Changes to a nanobody against a bacterial ParE-like toxin domain

The nanobody covered a surface made of β-strands, their neighbouring loops and part of a helix near the target's C-terminus. The target was a ParE-like toxin domain-containing protein from a type II bacterial toxin-antitoxin system. All structures and binding effects described here were computed, not measured.

Target sequence: MVKMMNHNRLQLLPKAEKAIKKLTKKDAALKQRLIEALRQILTDPAEAGEAKTGDLAGIYGYDIYHRGINYEIAYLIDQDDSGHVVVVVVLVGTRENFYEELKRYMKTNQAPFSKP

Starting nanobody: QVQLVESGGGLVQPGGSLRLSCAASGFYLSNFYNYWVRQAPGKGPEWLSHMSPIFRTTKYTDSVKGRFTISRDNAKNTLYLQMNSLKPDDTAVYYCVAAAPSSGGLAYWGQGTQVTVSS

Co-folded model of the target and the binder:
Amino acid sequence: MVKMMNHNRLQLLPKAEKAIKKLTKKDAALKQRLIEALRQILTDPAEAGEAKTGDLAGIYGYDIYHRGINYEIAYLIDQDDSGHVVVVVVLVGTRENFYEELKRYMKTNQAPFSKP
Amino acid sequence: QVQLVESGGGLVQPGGSLRLSCAASGFYLSNFYNYWVRQAPGKGPEWLSHMSPIFRTTKYTDSVKGRFTISRDNAKNTLYLQMNSLKPDDTAVYYCVAAAPSSGGLAYWGQGTQVTVSS
């Protein structure tokens, strides 16, 4: 019998969900690698990934090397109404253009500092 | 160039209200847990309230529950604390904190704003 050590939950934001479906459509091995990565993140969200810096501070990244390509899962650590930790996956992609897409997500969903 | 700046403190009579603001620059508040913390003279810090990043889940310590309300305006990158029914025991320096949950996690602190509740 396996004892549950925590009750961390997972939520994929729409862009992350679309990205996972696209990336794994013809690559079952990558799908398995992403599932295992998400399991690792859920076990210990604050330690599994690396904290981002600068404009992206507060976001965590988890790298997956698969067939010579570096894929990254970007996530936040959030909390539901019951107080349970929720890992919110905000983006999944390859290193190329990943930072620019993540910055675009941030501006679109969190509005820029433009009107203080 | 990371900065948190609190404002809105001052002298107020018991039973009065104040609204504290905390303006963030150089980072997005909504990537972090946001906290209000106060420290009264001769006491340790008291963690009053927090708001979670995306879901905006709020929690309050018992001493302020029902009287204080945390809120955040993401467009202005600003955190607020509405304080009602103020008591002399609420006299303290109030700090805004943005922190990532981690054993060695990043935390940004403001310099604080003084609130004094006195007749």
């Amino acid at each position: 019998m396996v004892k549950m050590m925590n009750h961390n939950r997972l939520q994929l934001l729409p862009k992350a969900e679309k990205a996972i479906k696209k990336l794994t459509k013809k690559d079952a091995a990558l799908k398995q690698r992403l599932i295992e990565a998400l399991r690792q993140i859920l076990t210990d969200p604050a330690e599994a990934g690396e904290a981002k810096t600068g404009d992206l501070a507060g976001i965590y990244g988890y790298d997956i090397y698969h067939r010579g390509i570096n894929y990254e899962i970007a996530y936040l650590i959030d909390q539901d109404d019951s107080g349970h930790v929720v890992v919110v996956v905000v983006l999944v992609g390859t290193r190329e253009n990943f930072y620019e897409e993540l910055k675009r997500y941030m501006k679109t969903n969190q509005a820029p500092f433009s009107k203080p | 160039q990371v900065q948190l700046v609190e404002s809105g403190g001052g002298l107020v009579q018991p039973g009065g209200s104040l609204r504290l603001s905390c303006a963030a620059s150089g980072f997005y508040l909504s990537n972090f847990y946001n906290y209000w913390v106060r420290q009264a003279p001769g006491k340790g810090p008291e963690w009053l309230s927090h708001m979670s990043p995306i879901f905006r889940t709020t929690k309050y310590t018992d001493s302020v529950k029902g009287r204080f309300t945390i809120s955040r305006d993401n467009a202005k990158n600003t955190l607020y604390l509405q304080m009602n029914s103020l008591k002399p025991d609420d006299t303290a320096v109030y700090y805004c904190v943005a922190a990532a949950p981690s054993s060695g996690g990043l935390a940004y602190w403001g310099q604080g704003t003084q609130v004094t509740v006195s007749s």

Numbering is sequential along each chain and follows no antibody scheme. In the starting model, the binder's CDR2 gathered around target Asp78 and Gln79, with hydrogen bonds from His50, Ser52, Thr57 and the backbones of Ile54 and Phe55. CDR1 lay over target Ala57 to Ile59 and reached Met106 and Gln110, while Pro101 of CDR3 rested on target Ile77. This design was the first running best.

1. The predicted grip of the Ser30→Gly variant on the target neither tightened nor loosened appreciably. Ser30 in CDR1 had hydrogen-bonded to target Gln110, whereas glycine made no lasting contact. Binder Tyr28 moved from target Met106 and Gln110 to Lys107, and binder Ile54 left target Val88. The serine's hydrogen bond seemed dispensable, but the change was not kept.

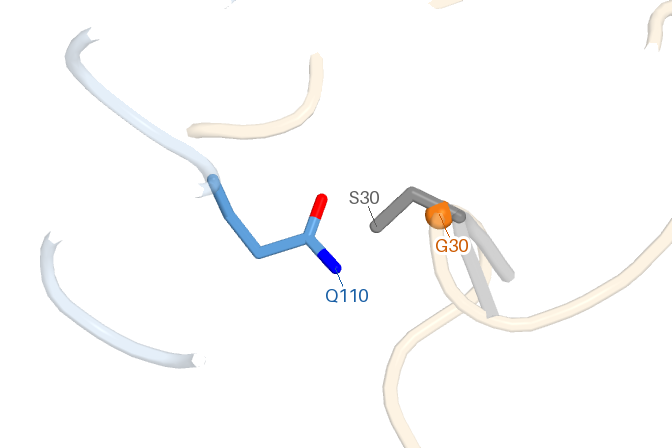
Ser30→Gly beside target Gln110, with the old side chain gray, the new one orange and target residues blue, as in all close-ups. Here and below, any dashes link polar atoms that lie close in one sampled model; the text follows the consensus of the predictions, so the two can differ.

2. With Pro53→Arg/Pro101→Trp, the binder was predicted to bind far less avidly. Pro53 in CDR2 had lain against target Asp78, and Pro101 in CDR3 against target Ile77. The variant could not be placed reliably on the target. Bulky replacements may have crowded the strand or reshaped the loops, but neither could be blamed individually, and both were dropped.

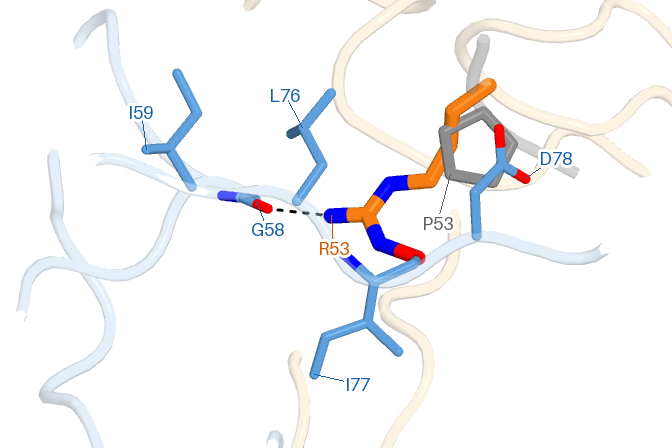
Pro53→Arg with target Gly58, Ile59, Leu76, Ile77 and Asp78.

3. In the case of Ser30→Asp, modelled binding suffered. The hydrogen bond to target Gln110 dwindled to a glancing contact, although binder Tyr28 gained target Ala111 and the backbone of binder Ser103 bonded to target Glu47. Since glycine had lost the same bond harmlessly, the likelier cost was placing a negative charge here. Serine stayed.

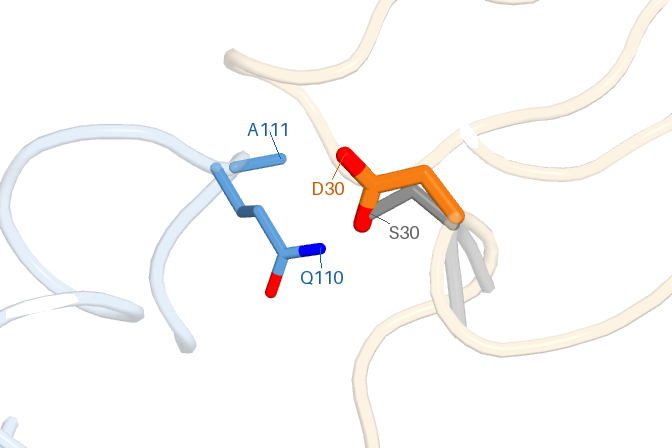
Ser30→Asp with target Gln110 and Ala111.

4. The Phe27→Arg/Phe55→Tyr variant showed greatly reduced binding in the prediction. In CDR1, Phe27 had made no stable contact, and arginine only grazed target Gly54 and Ala57. In CDR2, Tyr55 kept the backbone bond to target Asp78 and met Gln79, but lost the phenylalanine's contacts with target Gln11 and Val88. The binder shifted, and its Tyr28 left target Gln110. The added hydroxyl may have suited the partly nonpolar site poorly, though the arginine could also have been responsible. Neither was kept.

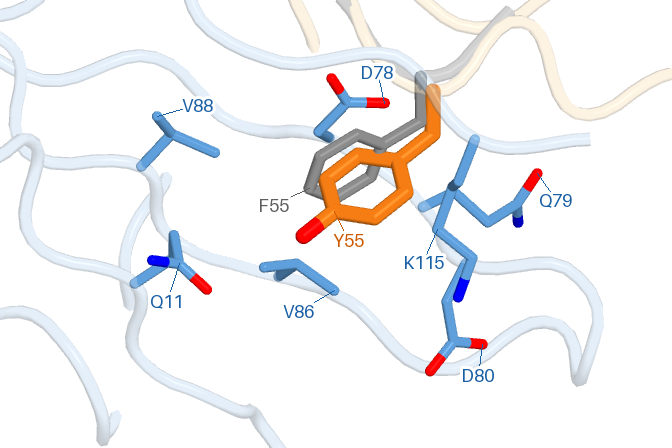
Phe55→Tyr with target Gln11, Asp78, Gln79, Asp80, Val86 and Val88.

5. Once Leu106→His was introduced, the computed interaction persisted essentially unaltered. This CDR3 leucine had only brushed target Ala57, and histidine found no regular partner, so there was probably little to lose. A new backbone bond from binder Ser103 to target Glu47 brought no evident benefit, and leucine remained.

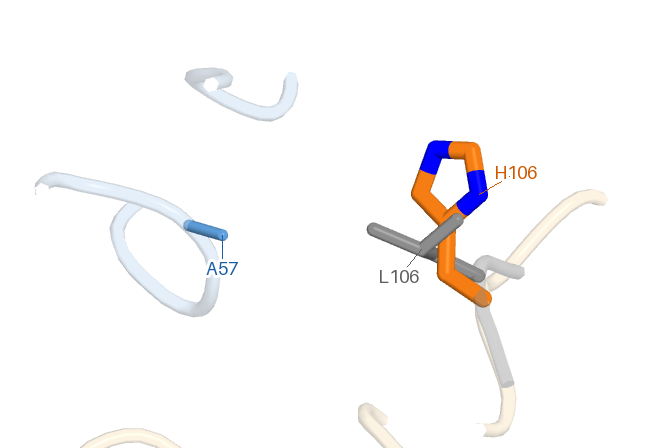
Leu106→His with target Ala57.

6. The modelled grip of the Phe55→Val/Ala100→Tyr variant loosened sharply. Binder Phe55 had spanned target Gln11, Asp78, Asp80, Val86 and Val88, while Ala100 in CDR3 had scarcely reached target Tyr60. No dependable bound structure emerged. Valine may have been too small or tyrosine too large, but their effects were not separated, and the pair was discarded.

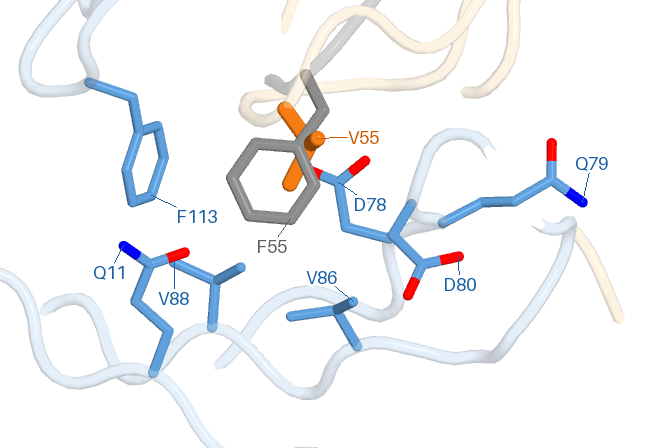
Phe55→Val with target Gln11, Asp78, Asp80, Val86 and Val88.

7. With Tyr28→Trp/Ser30→Asp, the binder was expected to bind less avidly. Tyr28 in CDR1 had leaned on target Met106 and Gln110, but tryptophan merely skimmed target Asp55, and Asp30 lost the serine's bond to target Gln110. The aspartate had already been unfavourable alone, so the tryptophan's share was unclear. The starting design remained the running best.

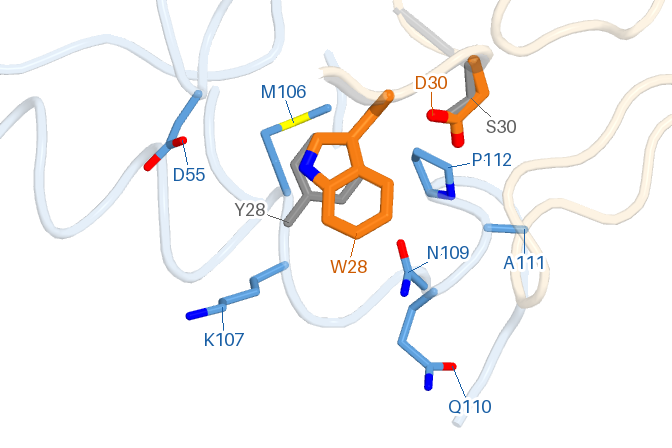
Tyr28→Trp/Ser30→Asp with target Asp55, Met106, Lys107 and Gln110.

8. The Ala100→Leu variant showed improved predicted binding. Where alanine had hardly touched target Tyr60, the longer CDR3 side chain settled against target Gly58. Glycine leaves its backbone exposed, and leucine plausibly covered a surface that a methyl group could not reach. This variant became the running best.

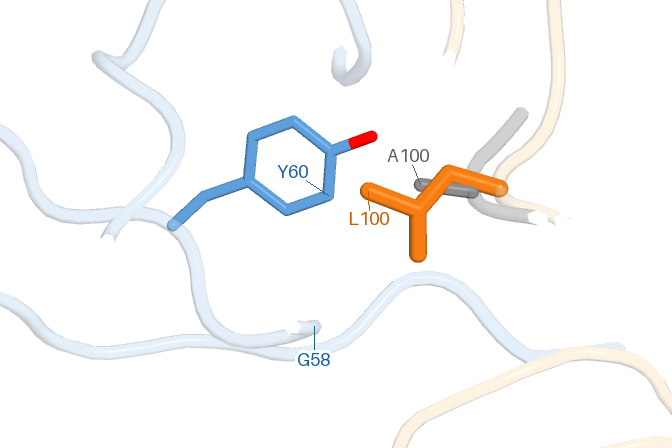
Ala100→Leu with target Gly58 and Tyr60.

9. Once Ile54→Val/Arg56→Val was introduced, the computed interaction weakened greatly. In CDR2, Val54 retained target Leu76, Val88 and the backbone bond to Asp78, but no longer reached Phe113. Binder Arg56 had bonded to the backbone of target Phe113 and touched Ser114, and valine did neither. Both changes withdrew contacts from the target's C-terminal tail, which may explain the loss. Neither was carried forward.

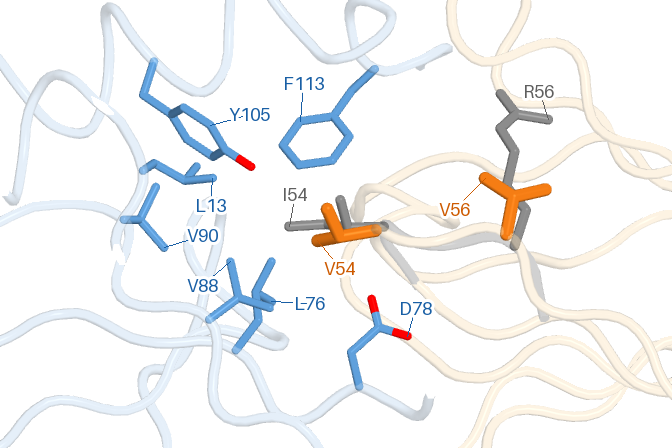
Ile54→Val/Arg56→Val with target Leu76, Asp78, Val88 and Phe113.

10. As for Pro101→Phe, predicted binding suffered. The CDR3 ring kept target Ile77 and added Val85, and binder Phe55 gained target Gln79. However, binder Tyr33 lost its bond to the backbone of target Asp78, while target Gln79 lost its bond to binder His50 and its packing with binder Thr57. The extra bulk apparently disturbed the central polar contacts, and proline was retained.

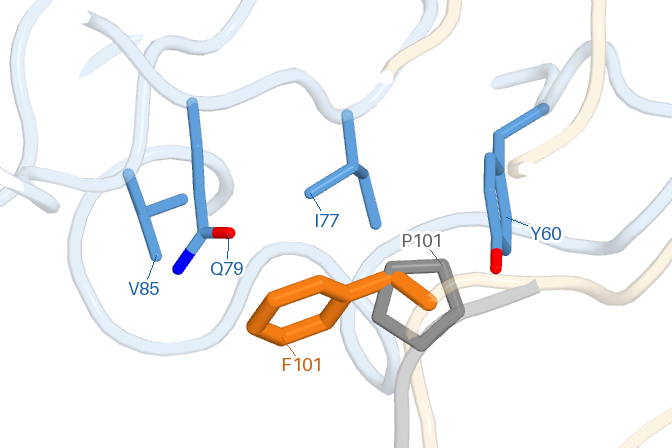
Pro101→Phe with target Tyr60, Ile77, Gln79 and Val85.

11. The computed grip of the Arg56→Pro variant loosened drastically. Arginine had reached target Phe113 and Ser114, whereas the variant had no trustworthy placement. Proline restricts the backbone and lacks an amide hydrogen, so besides removing those contacts it may have distorted CDR2 beside the residues holding target Asp78. Arginine stayed.

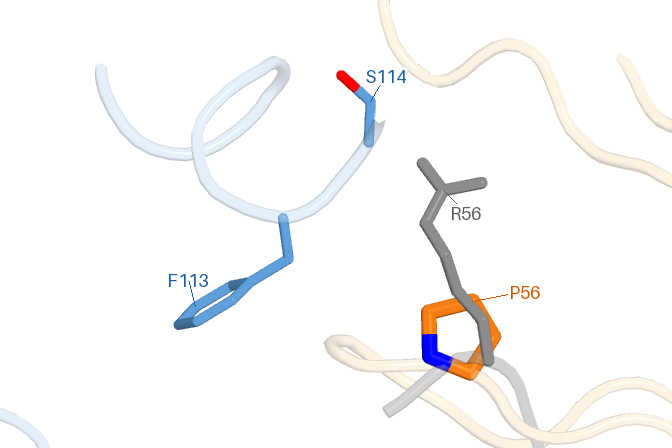
Arg56→Pro, laid onto the earlier design's pose, with target Phe113 and Ser114.

12. With Phe32→Leu, the binder was predicted to bind more avidly. Both side chains sat in CDR1 against target Ala57 and Gly58. Binder Tyr28 gained target Lys107, and binder Pro53 gained target Leu76. Meanwhile, binder Asn31 lost target Leu76 and its bond to the Ala57 backbone, and binder Tyr33 lost its bond to the backbone of target Asp78. This mixed exchange did not explain the gain. Leu32 joined Leu100 in the running best.

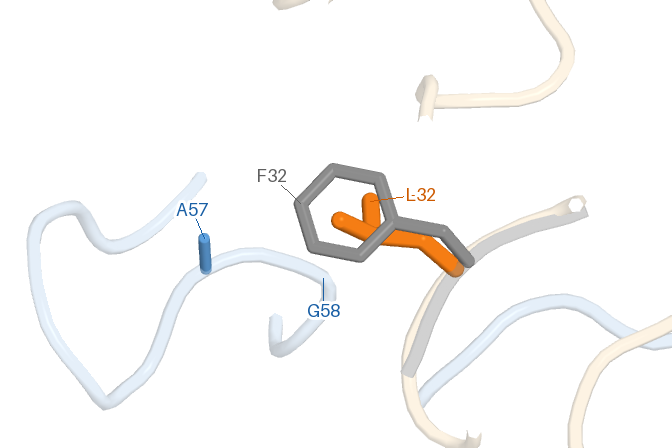
Phe32→Leu with target Ala57 and Gly58.

13. For Ile54→Leu/Phe55→Leu, modelled binding was largely unaffected. Both CDR2 backbone bonds to target Asp78 survived. Leu54 gave up target Val88, and Leu55 gave up target Gln11 and Asp80 while keeping Val86. Binder Tyr33 again packed against target Asp78 and bonded to its backbone, perhaps compensating. An aromatic ring at binder position 55 thus seemed unnecessary in this pairing, but the running best stood.

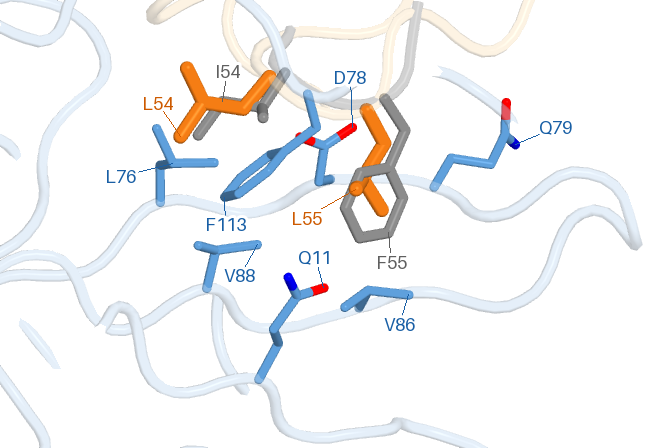
Ile54→Leu/Phe55→Leu with target Gln11, Leu76, Asp78, Val86, Val88 and Phe113.

14. The Ile54→Leu variant showed about the same predicted binding. Leucine held target Leu76 and the backbone bond to Asp78 but released Val88 and Phe113. Binder Phe55 took up target Val88, binder Tyr33 recovered its bond to target Asp78, and binder Pro53 left target Leu76. The exchanges appeared to balance, and the running best was unchanged.

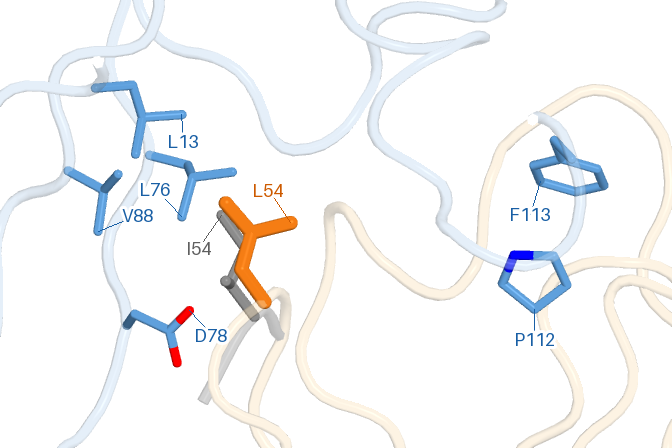
Ile54→Leu with target Leu76, Asp78, Val88 and Phe113.

15. Once Ile54→Leu/Thr57→Tyr was introduced, the computed interaction strengthened. Leu54 made the same contacts as in step 14. Thr57 in CDR2 had touched target Gln79 and Asp80 and bonded to the Gln79 backbone. Tyrosine gave up that bond but extended along the target loop to Asp81 and Gly83. Binder Phe55 traded target Asp80 for Gln79 and Val88. Because Leu54 alone had been neutral, the gain probably came from the tyrosine's broader coverage. Both changes entered the running best.

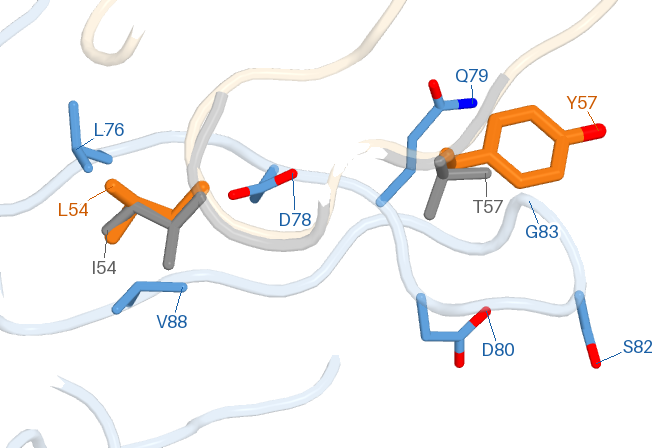
Ile54→Leu/Thr57→Tyr with target Leu76, Asp78, Gln79, Asp80 and Gly83.

16. The predicted grip of the Tyr33→Phe variant was neither noticeably tighter nor looser. Tyr33 in CDR1 had rested on target Gln79. Phenylalanine also reached target Val2, Ile77 and Asp78, and binder Tyr28 gained target Phe113. The hydroxyl seemed expendable, yet the added contacts brought no clear advantage, so tyrosine was kept.

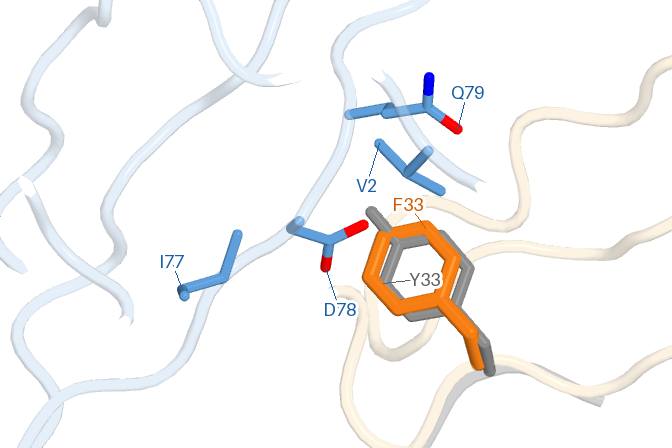
Tyr33→Phe with target Val2, Ile77, Asp78 and Gln79.

The best design overall carried Phe32→Leu/Ile54→Leu/Thr57→Tyr/Ala100→Leu. Its predicted binding was far better than that of the start, and its interface was modelled with confidence.

Final nanobody: QVQLVESGGGLVQPGGSLRLSCAASGFYLSNLYNYWVRQAPGKGPEWLSHMSPLFRYTKYTDSVKGRFTISRDNAKNTLYLQMNSLKPDDTAVYYCVAALPSSGGLAYWGQGTQVTVSS

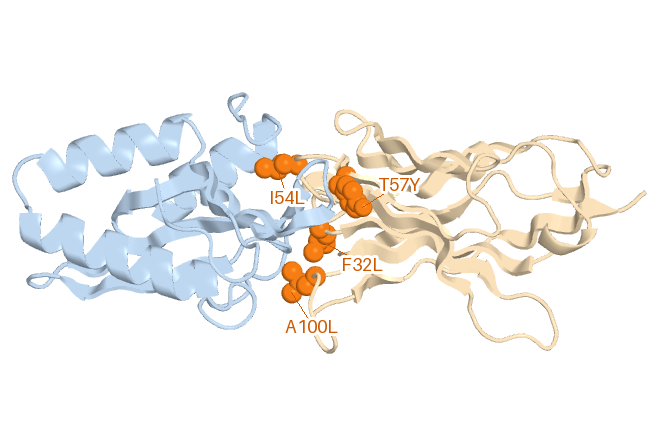
The final complex, with the target pale blue, the binder pale orange and side chains that differ from the start as orange spheres.

The predictions favoured a binder anchored by hydrogen bonds, from His50 to target Gln79 and from Ser52 and the backbone at positions 54 and 55 to target Asp78. Around this anchor they favoured nonpolar side chains: isoleucine or leucine at binder position 54 over target Leu76, and phenylalanine at 55 over target Val86 and Val88, with leucine tolerated there alongside Leu54. The gains came with leucines at binder positions 32 and 100, both against target Gly58, and tyrosine at 57 along the target's Gln79 to Gly83 stretch. Binder position 33 accepted tyrosine or phenylalanine, and Tyr28 reached the target's helix at Met106 and Lys107.

On the binder, the predictions disfavoured aspartate at 30, proline at 56 and phenylalanine in place of the compact Pro101. Arginine at 27 or 53, tryptophan at 28 or 101, valine at 54, 55 or 56, and tyrosine at 55 or 100 fared poorly too, but were tried only in pairs, so their individual effects remained uncertain. Added bulk appeared most useful where it covered neighbouring surface while preserving the hydrogen bonds to the side chains of target Asp78 and Gln79.